The target is a NIPSNAP domain-containing protein from Rothia, possibly a single domain of it, and the binder was a 92-residue minibinder.

Target sequence: MQVELTRFRVRKGQEERAVEWMHFLRQNMDAVEQTLAPEKMYVETIFSEVRDGHMYLYWYSVQEQGAQPVEESEYRVDKEHLRFWREVIDPTFPGEDLTMEVLMMLPDVRKVASG

Starting binder: MRVSKKHQKLTREVLEILRELLEERGYELSSGGEEHAVYFRIVEFNPKRKRAKVALIFKEGDKEERFEAEMNTEGEDLRRKLEELVERGVRR

Modelled complex:
Amino acid sequence: MQVELTRFRVRKGQEERAVEWMHFLRQNMDAVEQTLAPEKMYVETIFSEVRDGHMYLYWYSVQEQGAQPVEESEYRVDKEHLRFWREVIDPTFPGEDLTMEVLMMLPDVRKVASG
Amino acid sequence: MRVSKKHQKLTREVLEILRELLEERGYELSSGGEEHAVYFRIVEFNPKRKRAKVALIFKEGDKEERFEAEMNTEGEDLRRKLEELVERGVRR
């Protein structure tokens, strides 16, 4: 089980497109949920903030090892998602991985995740 | 949904190479929001085949010129193709 938090930056001028992207994900949640099993993704959550004039997206995930990368997905929702990604995410700010210090999880939740 | 770690690694490598090559030629890479900007996108990445397509965009107000190259993501091909991409863009 891998728990990750990565900070990405939105390109200047693409903030509205980022909001559209989050709306797209919410509007297509049924399709998104179908992609979680092949990705072995237990939880995926996106947080946003505006800080020092920049919009950031924080990508939190709880995932099992050996998952298929999204770049290899044949799901239409993943392809549209990656189109948003390449338009919105600022590649001059490489994703910043935060260190996971402690994972606290109820035993019952851990059992479900381990399946 | 998030891009793979290999995608992040590729992005860092492309950024470093493009920044170096463009700065030598008097350009500064940006996020692309400015009225006048040079910026890039990883248009496609196939981690299994170790192939990528990179776009370099020169923006001047409403006018944009886009140059693309496909490359192997490992070895000398990456830098070579990015050098060619920069040269095409600079000589537009």
């Amino acid at each position: 089980m891998q728990v990750e938090l990565t900070r990405f930056r939105v390109r200047k001028g693409q903030e509205e497109r980022a909001v559209e992207w989050m709306h797209f994900l919410r509007q297509n949640m049924d399709a998104v949920e179908q992609t979680l099993a092949p990705e072995k993704m237990y939880v995926e959550t996106i947080f946003s903030e505006v800080r020092d004039g920049h919009m950031y997206l924080y990508w939190y995930s709880v995932q099992e090892q050996g998952a298929q990368p999204v770049e290899e997905s044949e799901y239409r929702v993943d392809k549209e998602h990656l189109r948003f990604w390449r338009e919105v995410i600022d590649p001059t700010f490489p994703g910043e991985d935060l260190t996971m210090e402690v994972l606290m999880m109820l035993p019952d939740v851990r059992k479900v995740a381990s399946g | 949904m998030r891009v793979s770690k290999k995608h992040q690694k590729l992005t860092r490598e492309v950024l470093e190479i493009l920044r170096e090559l463009l700065e030598e030629r008097g350009y500064e890479l940006s996020s692309g929001g400015e009225e006048h900007a040079v910026y890039f996108r990883i248009v496609e990445f196939n981690p299994k085949r170790k192939r990528a397509k990179v776009a370099l965009i020169f923006k001047e107000g409403d006018k944009e010129e886009r140059f693309e190259a496909e490359m192997n993501t490992e070895g000398e091909d990456l830098r070579r193709k990015l050098e060619e991409l920069v040269e095409r863009g600079v000589r537009r």

The site spanned the target's strands (including E4, T6, F8, E44 and W59), helices (including E39, E71, E72, H81, W85 and R86) and loops (including R11, K12, P69 and D90 to T92). Every structure and every gain, loss or neutral effect described here is a computational estimate, not a measurement. Each mutant was compared with the reference, the best design so far, which was initially the starting binder.

## Mutant 1: V3Y and T11I

With V3Y in the binder's N-terminal loop and T11I in its first helix, the predicted effect was strongly negative. Y3 kept valine's contact with target W85 and added L82, while I11 lay against target P91 as threonine had. The contacts did not explain the loss.

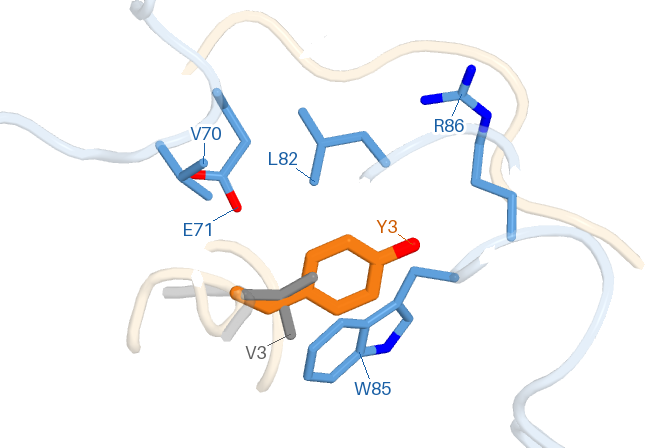
V3Y near target L82 and W85, with the old side chain gray, the new one orange and target residues blue. These views use one predicted model apiece and draw its polar contacts as dashes; the text counts only contacts that most of the models share.

## Mutant 2: E34D

The loop substitution E34D left predicted binding essentially unchanged. Neither acid made lasting contact with the target, so shortening the side chain probably mattered little.

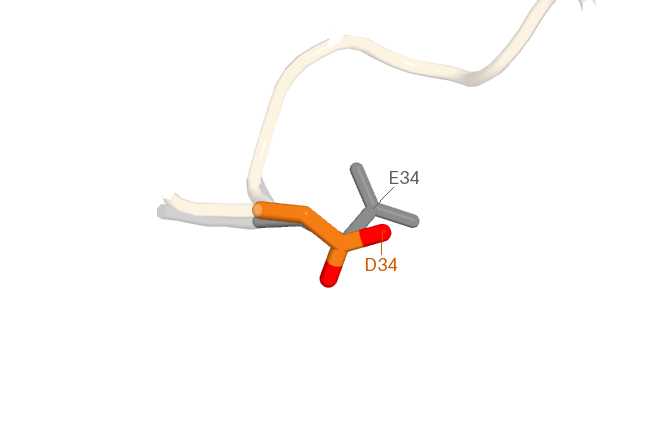
E34D, with no target residue close enough to be drawn.

## Mutant 3: R2K and Y39P

Combining R2K in the N-terminal loop with Y39P in the first strand was expected to give a weaker binder. Lysine preserved arginine's salt bridge to target E4 and hydrogen bond to T6, and gained contact with W85. Position 39 only grazed target R11 before and after. Proline may have strained the strand, but the substitutions were not tested separately.

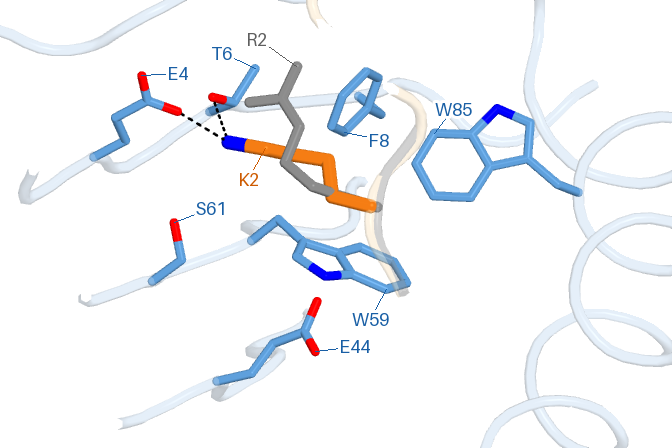
R2K among target E4, T6, F8, W59 and W85.

## Mutant 4: R2F and F40P

R2F together with the strand substitution F40P had a large negative predicted effect. F2 lay among target F8, W59 and W85 but could not supply the salt bridge to E4 or the hydrogen bond to T6. P40, lacking an amide hydrogen, lost the backbone hydrogen bond to target R11 and most contact with P91. Either change could have been costly.

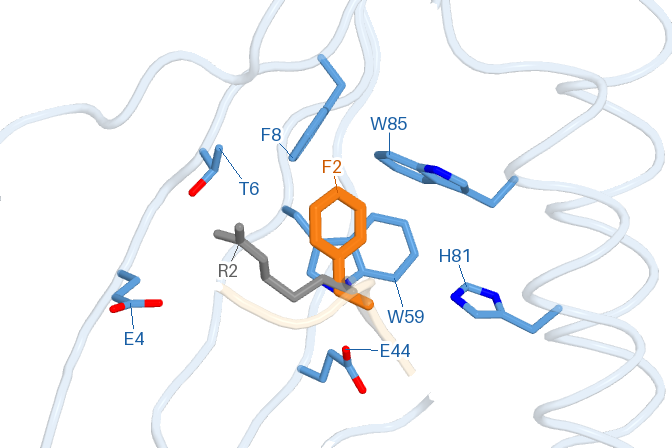
R2F with target E4, T6, F8, W59 and W85.

## Mutant 5: M1Q and K5Y

The mutant carrying M1Q at the N-terminus and K5Y in the first helix was expected to be a much weaker binder. Q1 shifted from target E44 and H81 toward M41 and V70, and lost the backbone hydrogen bond to E39. Y5 replaced lysine's salt bridges to target E4 and D97 with a hydrogen bond and contact to E4, plausibly a poor trade beside an acidic patch.

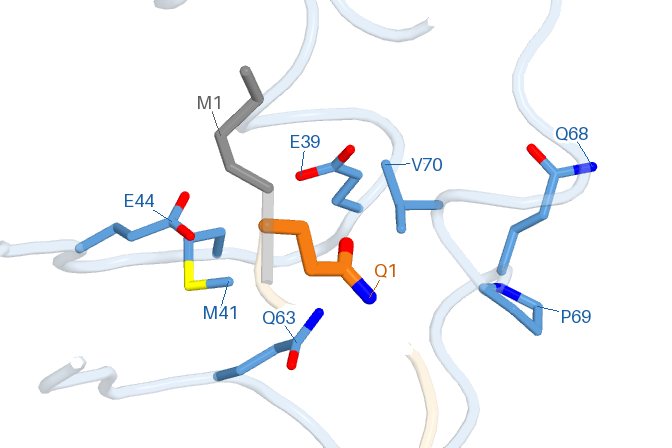
M1Q near target E39, M41, E44 and V70.

## Mutant 6: S4N and R41Y

S4N in the N-terminal loop and R41Y in the first strand had a neutral predicted effect. N4 lost serine's side-chain hydrogen bond to target E71, kept the backbone one and touched P69. Y41 removed a positive charge near target R11 and rested against R86. These changes may have been minor or may have cancelled.

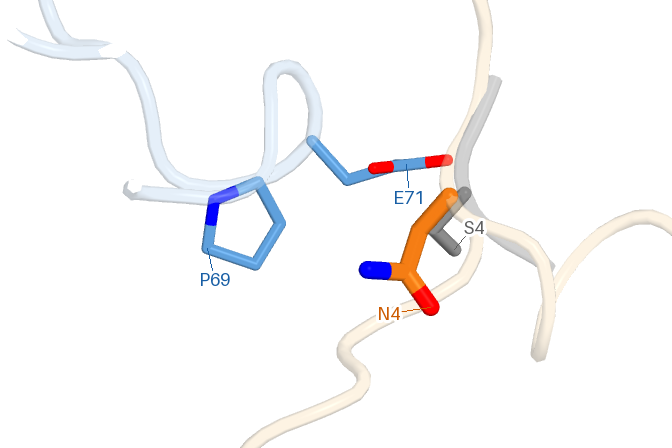
S4N beside target P69 and E71.

## Mutant 7: R19S and S31H

The predicted effect of R19S in the first helix and S31H in a loop was negative. Position 19 gave up only a marginal contact with target T92. H31 kept the backbone hydrogen bond to target R11 but exchanged serine's close fit against R11 and D90 for contact with K12, suggesting that the ring suited this spot less well.

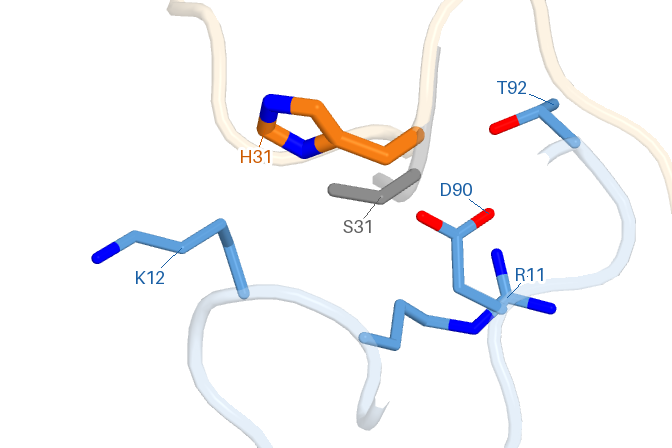
S31H with target R11, K12, D90 and T92.

## Mutant 8: M1Y

M1Y alone was expected to make a far weaker binder. Tyrosine retained the backbone hydrogen bonds to target E39, E44 and H81, reached L25, V32 and W59, and hydrogen-bonded to T35 and D78. These added contacts did not explain the result; perhaps a rigid ring fitted the pocket less comfortably than flexible methionine.

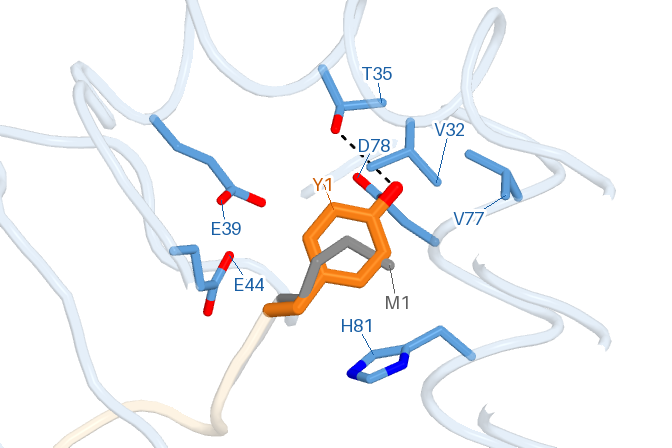
M1Y among target V32, T35, E39, E44, D78 and H81.

## Mutant 9: S31W and I42Q

For S31W with the strand substitution I42Q, the predicted effect was negative. W31 spread across target R9, R11, K12, H54 and D90, and Q42 moved closer to R86. However, binder positions 31 and 40 both lost their backbone hydrogen bonds to target R11, and binder R2 lost its bond to T6. The bulky indole may have displaced the binder.

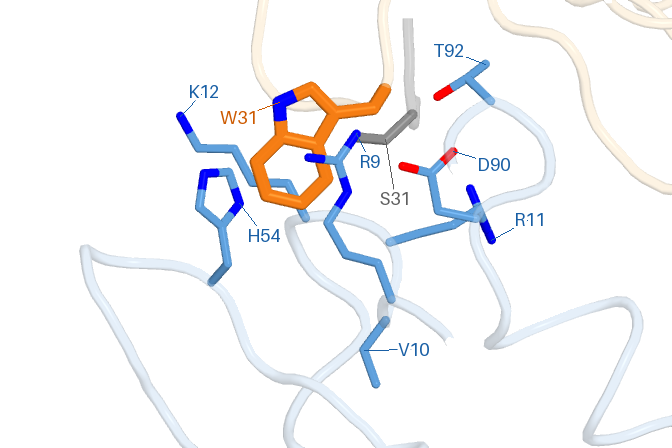
S31W near target R9, R11, K12, H54 and D90.

## Mutant 10: M1F

M1F was expected to yield a weaker binder. Phenylalanine kept methionine's backbone hydrogen bonds and added contacts with target L25, V32 and V77. Both aromatics thus fared worse than methionine, consistent with a shape mismatch, and tyrosine's larger penalty may have reflected the cost of burying its hydroxyl.

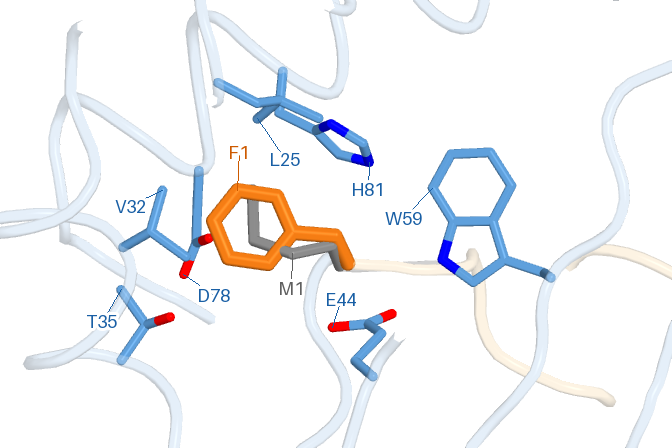
M1F among target L25, V32, E44 and H81.

## Mutant 11: R12S and P47A

Pairing R12S in the first helix with P47A in a loop gave a negative predicted effect. S12 lost arginine's hydrogen bond to the backbone of target G95 and only brushed P94. A47 no longer held proline's contacts with target P69, E71 and E72. Both substitutions removed interface, and either could account for the drop.

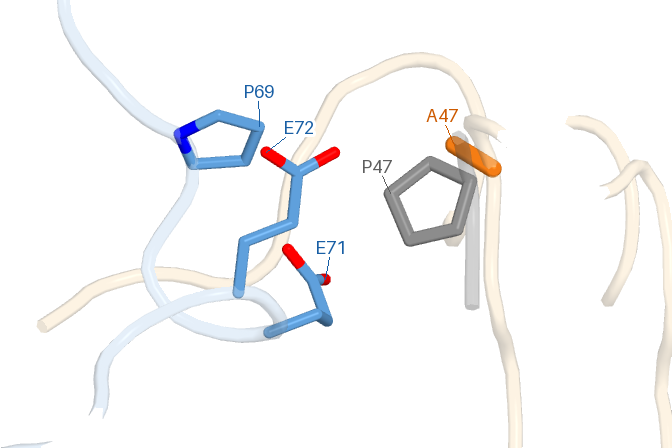
P47A opposite target P69, E71 and E72.

## Mutant 12: N46S

N46S, at the end of the first strand, was expected to produce a stronger binder. Asparagine had made no stable target contact, whereas serine hydrogen-bonded to target E72, and binder K48 also settled against E72. The short hydroxyl side chain was probably better placed to meet the carboxylate. This mutant became the reference.

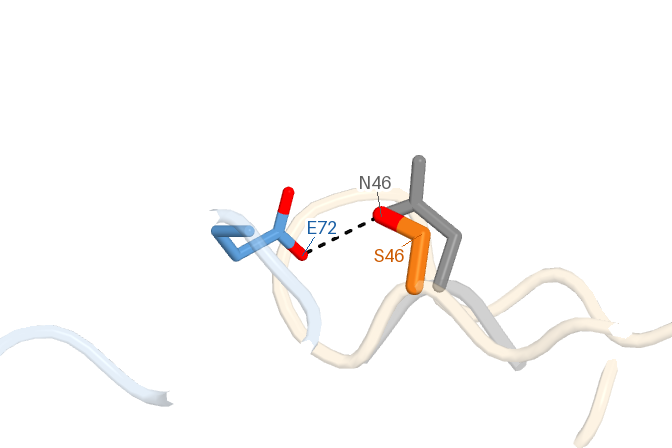
N46S beside target E72.

## Mutant 13: L15S and S31D

Adding L15S in the first helix and S31D in the loop had a positive predicted effect. S15 largely gave up leucine's contacts with target T92 and P94, while binder L29 came against T92. D31 kept serine's contacts and added K12 on the target, including a hydrogen bond to its backbone. A small acid may suit the basic R11 and K12 despite nearby D90, though neither substitution was isolated. Both were carried into the new reference.

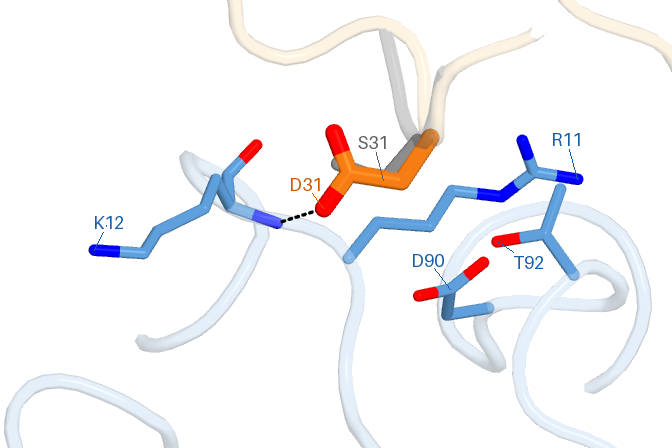
S31D with target R11, K12, D90 and T92.

## Mutant 14: R2I and S4D

With R2I and S4D in the N-terminal loop, the mutant was expected to be a much weaker binder. Its placement on the target was too uncertain to assign contacts. Isoleucine could not reproduce R2's salt bridges to target E4 and D97, and aspartate might have been repelled by target E71, serine's former partner.

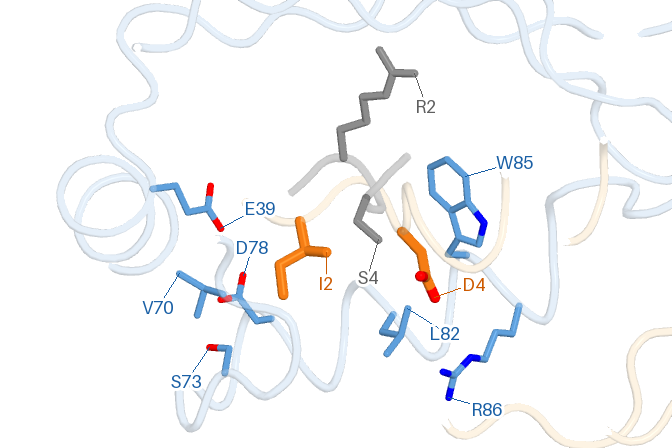
R2I and S4D with target E39, V70, D78, L82 and W85.

## Mutant 15: S15A

S15A made no appreciable difference to predicted binding. Like serine, alanine only skimmed target P91 and T92, so the hydroxyl appeared dispensable. The reference kept S15.

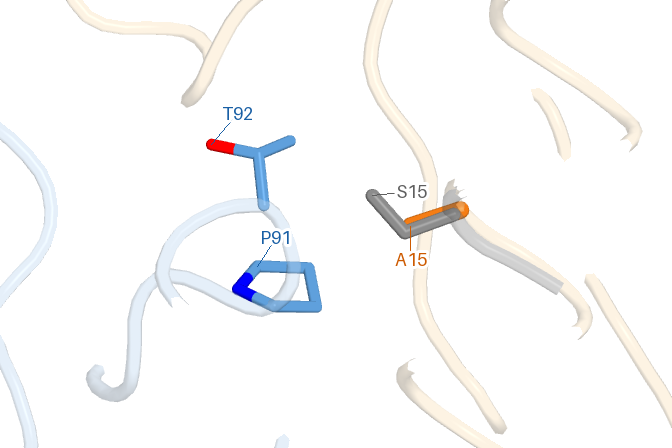
S15A near target P91 and T92.

## Mutant 16: S4A and R41T

The mutant with S4A and R41T was expected to bind about as well as the reference. A4 kept only the backbone hydrogen bond to target E71. T41 removed the like-charge pairing with target R11 and hydrogen-bonded to the backbone of R86, while binder F45 lost contact with E71. As in mutant 6, the two positions tolerated joint replacement.

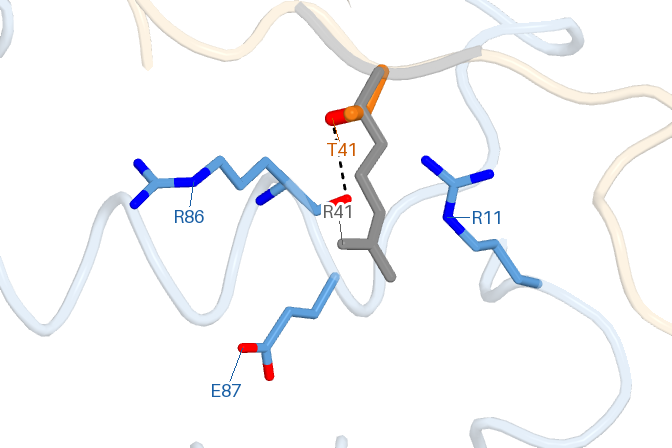
R41T with target R11, R86 and E87.

## Mutant 17: F40L and V43Y

The predicted effect of F40L and V43Y, both in the first strand, was neutral. Leucine preserved the backbone hydrogen bond to target R11 and the contact with P91, apparently serving as an adequate hydrophobic replacement. Y43 traded valine's backbone hydrogen bond to target R86 for side-chain contact with it.

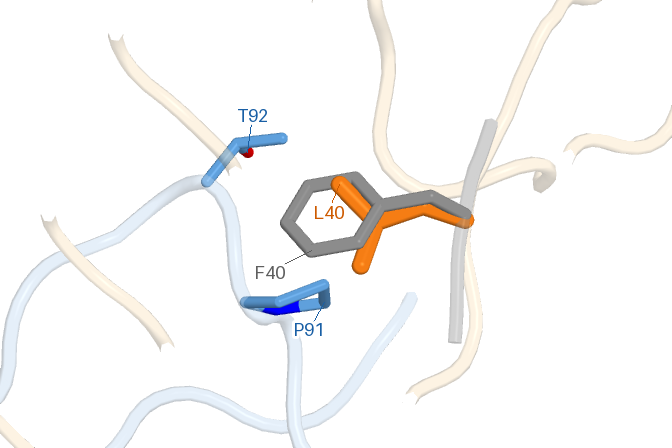
F40L beside target P91 and T92.

## Mutant 18: F40Q

F40Q alone had a strongly negative predicted effect. Glutamine still contacted target P91 and kept the backbone bond to R11, so the contacts did not explain the loss. Given that leucine was tolerated, a polar amide probably suited this nonpolar setting poorly.

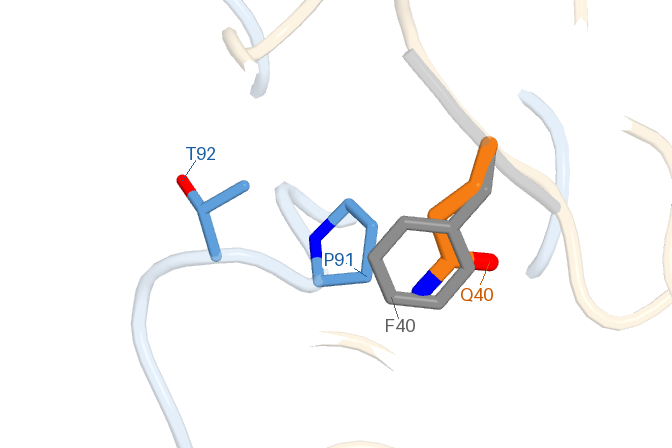
F40Q beside target P91 and T92.

## What the predictions favor

The best design was mutant 13, carrying L15S, S31D and N46S. It was expected to be a stronger binder than the starting design, and its interface was modelled with confidence.

Final binder: MRVSKKHQKLTREVSEILRELLEERGYELSDGGEEHAVYFRIVEFSPKRKRAKVALIFKEGDKEERFEAEMNTEGEDLRRKLEELVERGVRR

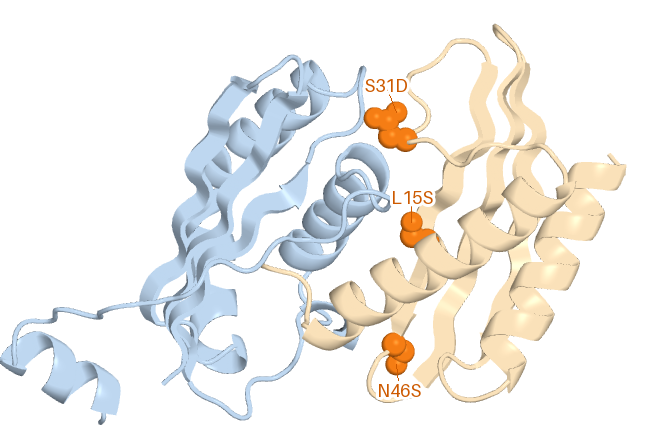
The final complex, with the target pale blue, the binder pale orange and side chains that differ from the start as orange spheres.

At the binder's N-terminus, the predictions favor flexible M1 in the pocket by target E44 and H81, with its backbone bonds intact. They also favor keeping R2 and K5 facing target E4 and D97, and compact V3 against W85, though these three were only changed in pairs with other substitutions.

Elsewhere they favor a hydrophobic residue at binder position 40 against target P91, and a small one, aspartate in the best design, at 31 beside target R11 and K12. Both positions hydrogen-bond to R11 through their backbones. Serine at 46 engages target E72, with P47 covering the adjoining surface. Binder positions 4, 15, 34 and 41 tolerated some variation.

The changes to avoid are aromatics at position 1, glutamine at 40 and, less certainly, large rings at 31, proline in the first strand and loss of the N-terminal positive charges. Extra contacts alone were no guide to stronger predicted binding.